Client: The target is a surface-adhesin protein E-like domain-containing protein from Pasteurellaceae: MKKLLVCFLLCISSASMATNWIPSKYPGVYIGRVTNQGIWIRYVYPQPIYLQGDIEKTSYSIYKVKTDCKNDLLNVVQSTDYQEDGSIARNQNYPTGFFEPIPDSVGENMLKAVCSYKSSKK

My starting nanobody, numbered sequentially along its chain, is: QVQLQESGGGLVMTGGSLRLSCAVSGRTDSIYAVAWFRQAPGKEREFVSGMNWFFGYTYSADSVKDRFTISRDKTKNTVYLQMNSLKPEDTAVYYCAADPKLRKRISTDEKDYDYWGQGTQVTVSS

Modelled complex:
């Protein structure tokens, strides 16, 4: 089984297999599997937070992103929000399109983390 | 608790430019988006332009996207609306508003914004 299909089995009892999340230098930003079709990012909120009308708090989100590191562009193509108990609050496949993140945004940090990771691979 | 203060409104000739400012203070670390809305006399308040502070992108209404630009000065917690090529139909009270909820896209629904400034008048004359 590919590493991407091995998610959170050790951390989530719902039959998902664990994914190795590599910490970045950016707070809360972890890099998972990187493929030609997208890059998986885990973002851990500083505190659990209510998102967009939720009645339960979200502890972390997992995003699938695409990057254009030459032009500093990010595209968030998929997101899944996880509650404190590990259950899914929301799953959306609604691409943002490519954009240049505003400085000091979490989007900029995600882009920089991915592009730094890619450049460090031999 | 977030407080918003607009400035920069006034009277300007058709084809002119103005820059509106929105100073954001208080718990600014709990804000995920800031947007400008406007209300012309006898009309409902409408979305103009917004900025998502989490992913870091902007979105503007089609009627203004080629003329208005939203930007941010993080060191002053100030959001700007640069309005160029102004037309009489841009005459309105302009409001800045803040959204404390993280969304995948910038909301154009005023009900999604919990914090509002008092508004600043923009008048575009012939």
């Amino acid at each position: 089984m590919k590493k991407l299909l091995v998610c959170f089995l050790l951390c989530i009892s719902s039959a998902s297999m664990a994914t190795n999340w590599i910490p970045s230098k950016y707070p809360g930003v972890y890099i998972g599997r990187v493929t030609n079709q997208g890059i998986w990012i885990r973002y851990v909120y500083p505190q659990p937070i209510y998102l967009q009308g939720d009645i339960e708090k979200t502890s972390y989100s997992i995003y699938k992103v695409k990057t254009d590191c030459k032009n500093d562009l990010l595209n968030v193509v998929q997101s899944t929000d996880y509650q404190e108990d590990g259950s899914i609050a929301r799953n959306q496949n609604y691409p943002t399109g490519f954009f240049e993140p505003i400085p000091d945004s979490v989007g900029e940090n995600m882009l920089k983390a991915v592009c730094s990771y890619k450049s460090s691979k031999k | 608790q977030v407080q918003l203060q607009e400035s920069g409104g006034g009277l300007v000739m058709t084809g002119g430019s103005l820059r509106l400012s929105c100073a954001v203070s208080g718990r600014t670390d709990s804000i995920y988006a800031v947007a400008w809305f406007r209300q012309a006399p006898g009309k409902e308040r409408e979305f103009v332009s917004g900025m998502n502070w989490f992913f870091g992108y902007t979105y503007s209404a089609d009627s203004v996207k080629d003329r208005f630009t939203i930007s941010r000065d993080k060191t002053k917690n100030t959001v700007y609306l640069q309005m160029n090529s102004l037309k009489p139909e841009d005459t309105a009270v302009y409001y800045c508003a803040a959204d404390p909820k993280l969304r995948k896209r910038i909301s154009t629904d005023e009900k999604d914004y919990d914090y509002w400034g008092q508004g600043t008048q923009v008048t575009v004359s012939s």

Where does it sit?

Consultant: On strands carrying the target's Y43, Y63 and V76, the loops around its L51 and from N93 to S105, and a helix starting at V106. The nanobody reaches them mainly through CDR2 and CDR3. All structures and changes in binding here are predictions, not measurements.

Client: What about L102→P in CDR3?

Consultant: L102 lies against the target's Y45 and L51. The change is expected to hurt, and no reliable pose emerges. Proline probably offers less reach toward those greasy side chains, and it constrains the loop.

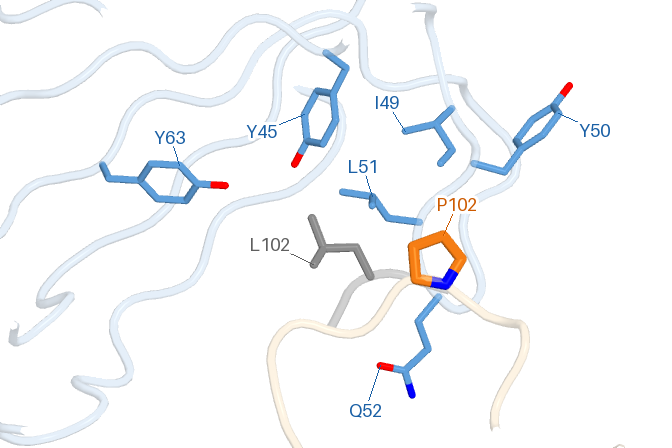
L102→P near the target's Y45 and L51, with old side chains gray, new ones orange and target residues blue throughout the close-ups. These views use one predicted model apiece and draw its polar contacts as dashes; the description keeps to bonds found in a majority of the models.

Client: And F55→S in CDR2?

Consultant: F55 nestles among the target's Y63, V76, F99 and M110. Serine is predicted to diminish binding. The mutant cannot be placed confidently, but a small polar group would presumably leave that hydrophobic patch unfilled.

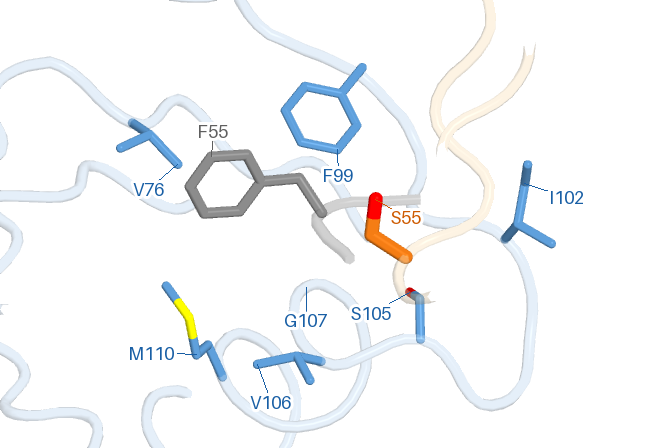
F55→S, overlaid on the baseline pose, near the target's V76, F99 and M110.

Client: What of M51→E + F55→T?

Consultant: Both are in CDR2, with M51 resting on the target's I102 and F55 in that same patch. The pair is expected to hurt badly, and the pose is uncertain. A charge beside isoleucine and the loss of the ring are both plausible costs, which this mutant cannot separate.

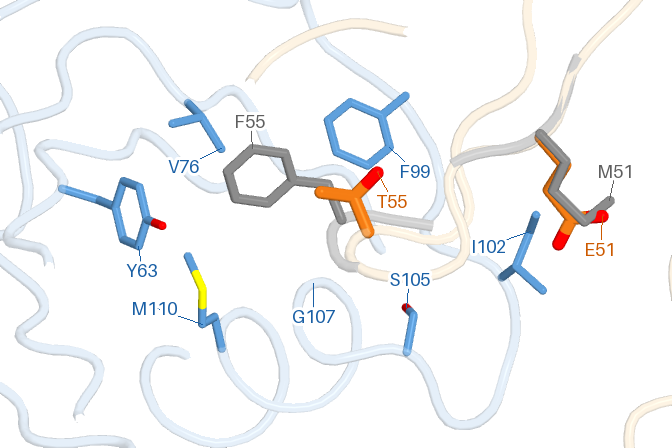
M51→E + F55→T, overlaid on the baseline pose, near the target's Y63, F99 and I102.

Client: How does G56→I + Y57→F fare?

Consultant: In CDR2, G56 forms a backbone-to-backbone hydrogen bond with the target's I102, while Y57 leans on its F99. This is predicted to diminish binding sharply, with no dependable pose. A branched side chain may crowd the backbone pairing, though Y57→F could contribute.

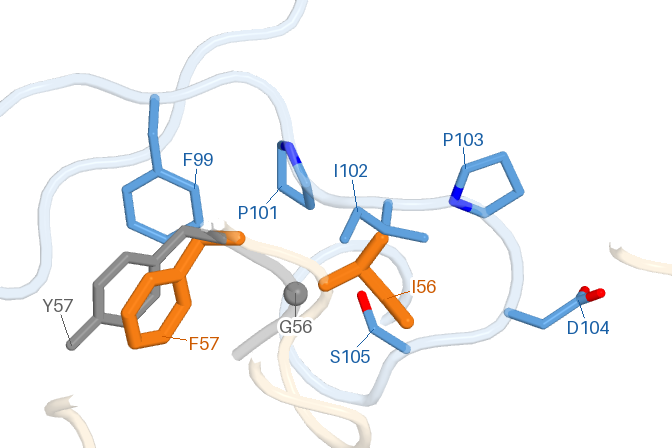
G56→I + Y57→F, overlaid on the baseline pose, near the target's F99 and I102.

Client: And G56→D + T58→N?

Consultant: G56 makes that backbone bond, and nearby T58 only grazes the target's I102. These changes are expected to hurt greatly, and the placement is again unresolved. Glycine may supply a tight fit or backbone shape that other residues cannot, although neither replacement comes alone.

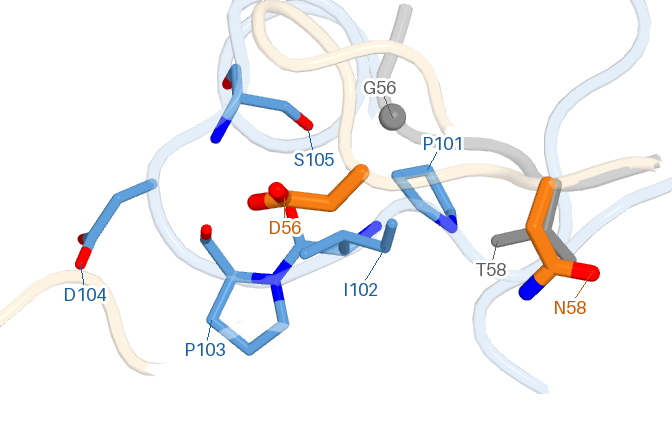
G56→D + T58→N, overlaid on the baseline pose, near the target's I102 and P103.

Client: What does Y57→N do by itself?

Consultant: Starting from tyrosine against the target's F99, it is predicted to boost binding substantially, so this mutant becomes the baseline. Asparagine still meets F99. The nanobody's framework K74 gains a hydrogen bond to the target's D104 backbone, while its K104 loses one to the target's S79. Perhaps the smaller residue lets CDR2 settle more comfortably.

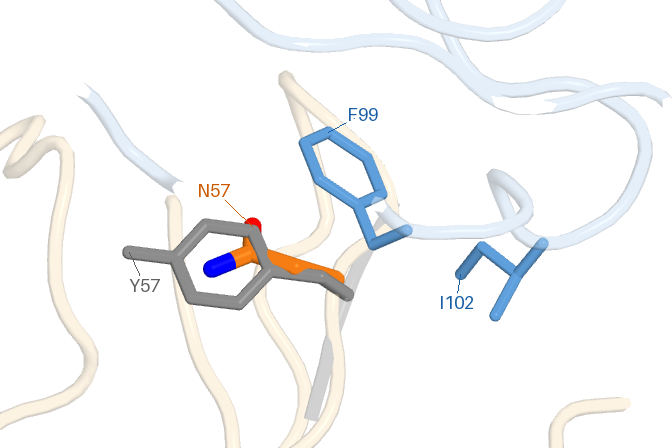
Y57→N beside the target's F99 and I102.

Client: How about Y32→A + K101→R + R103→I?

Consultant: Y32 in CDR1 brushes the target's I49, and K101 and R103 in CDR3 both contact its Q52. Together they are expected to hurt. A32 has no lasting contact, R101 lies along the target's Y50 to Q52 and pairs with the Q52 backbone, and I103 meets its Y45 and L51. However, the nanobody's K74 and K104 lose hydrogen bonds to the target's backbone, which may outweigh the gains.

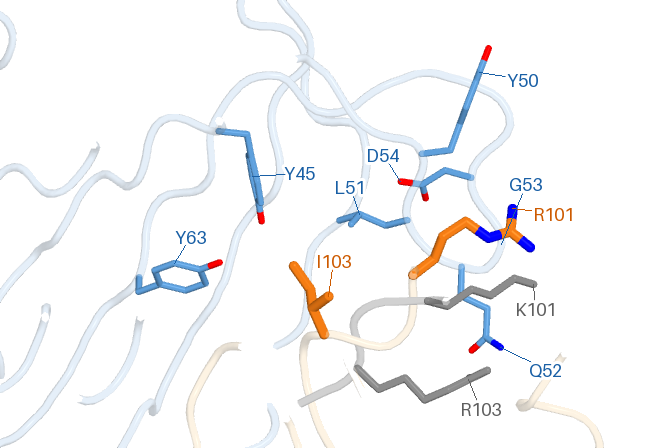
K101→R + R103→I near the target's Y45, Y50, L51 and Q52.

Client: What happens with F54→W + L102→M?

Consultant: F54 in CDR2 sits among the target's Y43, Y45, Y63 and V106, with backbone bonds to V106 and G107. L102 touches the target's Y45 and L51. The combination is predicted to diminish binding severely. Tryptophan keeps most contacts and hydrogen-bonds to Y63, while methionine retains only L51. The larger ring may fit awkwardly, or the lost Y45 contact may matter.

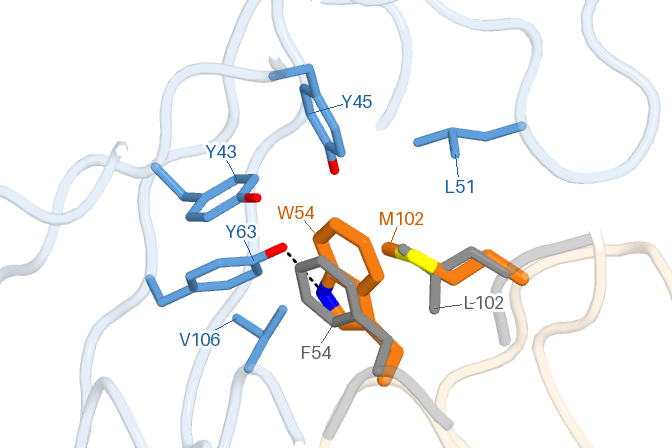
F54→W + L102→M among the target's Y43, Y45, L51, Y63 and V106.

Client: And R103→K?

Consultant: R103 rests on the target's Q52. Lysine is expected to make little difference, so the baseline stays. It holds no steady contact, suggesting that the arginine's contribution is small.

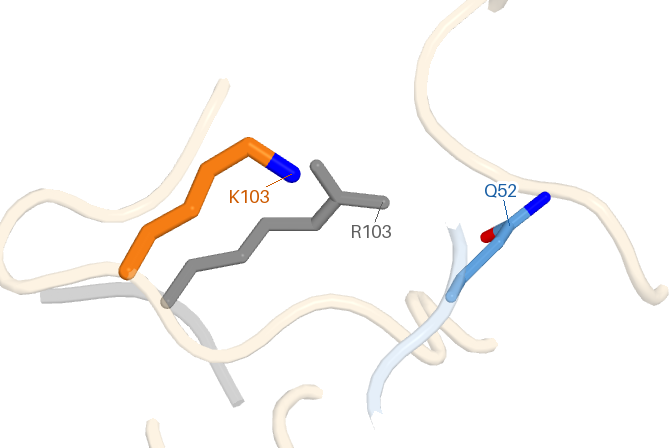
R103→K near the target's Q52.

Client: What about W53→L + K101→L + R105→N?

Consultant: W53 in CDR2 skims the target's S105. In CDR3, K101 contacts the target's Q52, and R105 just reaches its Y94 and P95. The trio is expected to help, and all three changes join the baseline. The new contacts are faint: L53 with the target's I102 and S105, L101 with its Y50 and Q52, and N105 with its T96. The nanobody's L102 also picks up the target's I49, but these contacts don't clearly explain the gain.

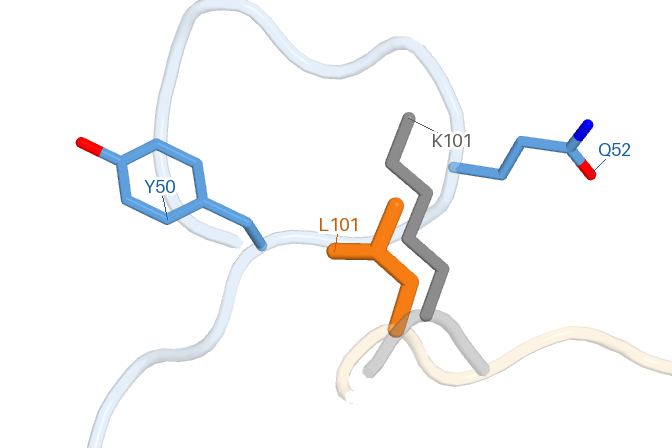
K101→L near the target's Y50 and Q52.

Client: And F54→L?

Consultant: In this baseline, F54 lies against the target's Y43, Y45 and V106. Leucine is predicted to diminish binding markedly. The backbone bonds and V106 contact survive, but both tyrosine contacts vanish. Being hydrophobic seems insufficient here, and phenylalanine's flat ring probably suits those aromatic neighbors.

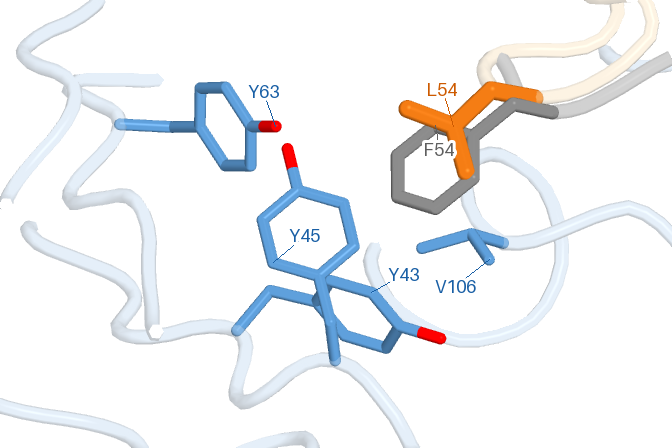
F54→L among the target's Y43, Y45, Y63 and V106.

Client: How does Y32→V + G56→P + K104→R do?

Consultant: Y32 grazes the target's I49, and G56 pairs with its I102. K104 in CDR3 lies across the target's V76, Y94 and T96, hydrogen-bonding to the Y94 backbone. This mutant is expected to hurt considerably and has no trustworthy pose. Proline is a natural suspect, since it lacks a backbone NH and restricts the loop, but its effect isn't isolated.

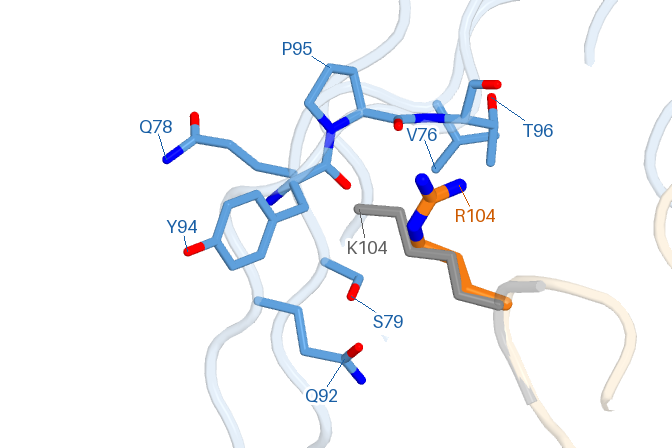
K104→R, overlaid on the baseline pose, near the target's V76, Y94 and T96.

Client: What if we make N57→Y?

Consultant: N57 touches the target's F99. Restoring tyrosine is predicted to diminish binding steeply, even though the ring reaches both F99 and T96. That agrees with the forward change: extra contact need not mean a better fit, and the bulk may disturb CDR2's seating.

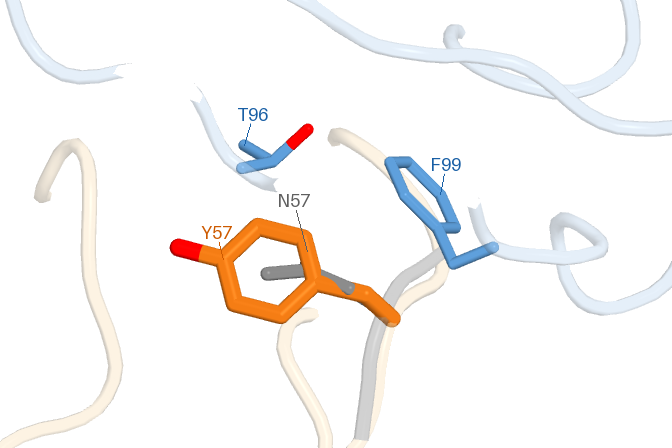
N57→Y near the target's T96 and F99.

Client: And Y32→K + K104→L?

Consultant: Y32 still only brushes the target's I49, and K104 spans its V76, Y94 and T96. The pair is predicted to boost binding and enters the baseline. K32 hydrogen-bonds to the target's Y50 backbone and lies against its L51. L104 meets the target's V76 and Q92, bonding to Q92 through its own backbone. The nanobody's L102 trades contacts with the target's Y45 and I49 for backbone bonds to L51 and R90. CDR3 seems to reseat, though neither change can take sole credit.

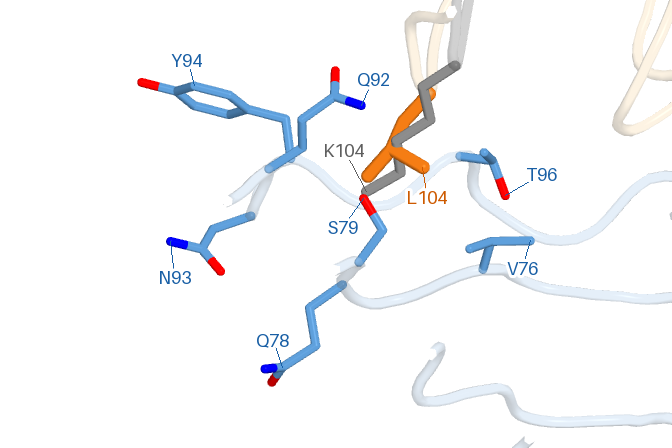
K104→L near the target's V76, Q92 and Y94.

Client: What about L102→I + N105→W?

Consultant: L102 now rests on the target's L51 and uses its backbone to bond with L51, R90 and Q92. N105 hydrogen-bonds to the target's Y94 and P95 backbone. Changing both is expected to hurt. I102 touches Y45 and L51 but keeps only the Q92 bond, W105 merely skims Q92, and the nanobody's L104 loses its backbone bond. The added bulk apparently cannot replace that hydrogen-bond network.

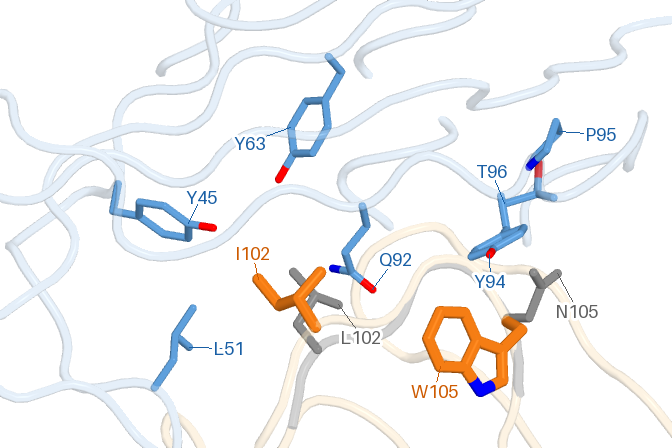
L102→I + N105→W near the target's L51, Q92, Y94 and P95.

Client: Which design comes out best overall?

Consultant: The one carrying Y32→K + W53→L + Y57→N + K101→L + K104→L + R105→N. It is predicted to bind far better than the start, with a confidently modelled interface: QVQLQESGGGLVMTGGSLRLSCAVSGRTDSIKAVAWFRQAPGKEREFVSGMNLFFGNTYSADSVKDRFTISRDKTKNTVYLQMNSLKPEDTAVYYCAADPLLRLNISTDEKDYDYWGQGTQVTVSS

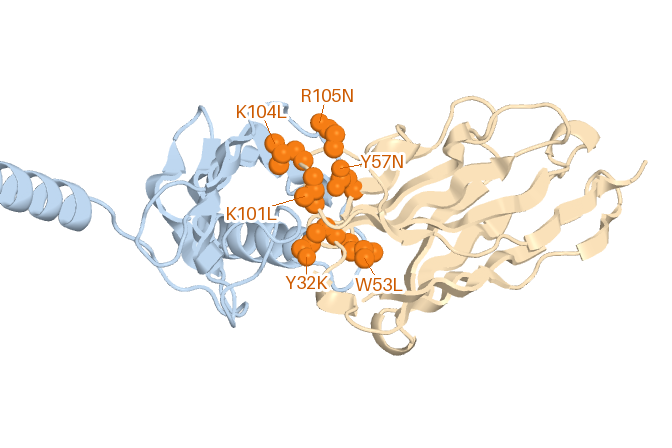
The final complex, with the target pale blue, the nanobody pale orange and side chains that differ from the start as orange spheres.

Client: So what does this target want from a binder?

Consultant: The predictions favor a CDR2 with phenylalanine at 54 among the target's tyrosines and at 55 against its Y63, V76 and M110. They favor asparagine over tyrosine at 57, and keeping M51 and G56 beside the target's I102.

In CDR3, they favor L102 against the target's L51, L104 against its V76, and a compact, polar N105 bonding to its backbone. K32 in CDR1 and framework R72 and K74 add further bonds to the target's backbone. Support for 32, 51, 56, 104 and 105 comes only from combined changes, while 103 tolerates arginine or lysine.

They argue against leucine at 54, small polar residues at 55, replacing G56, and proline at 102, and against judging a change by added contacts alone.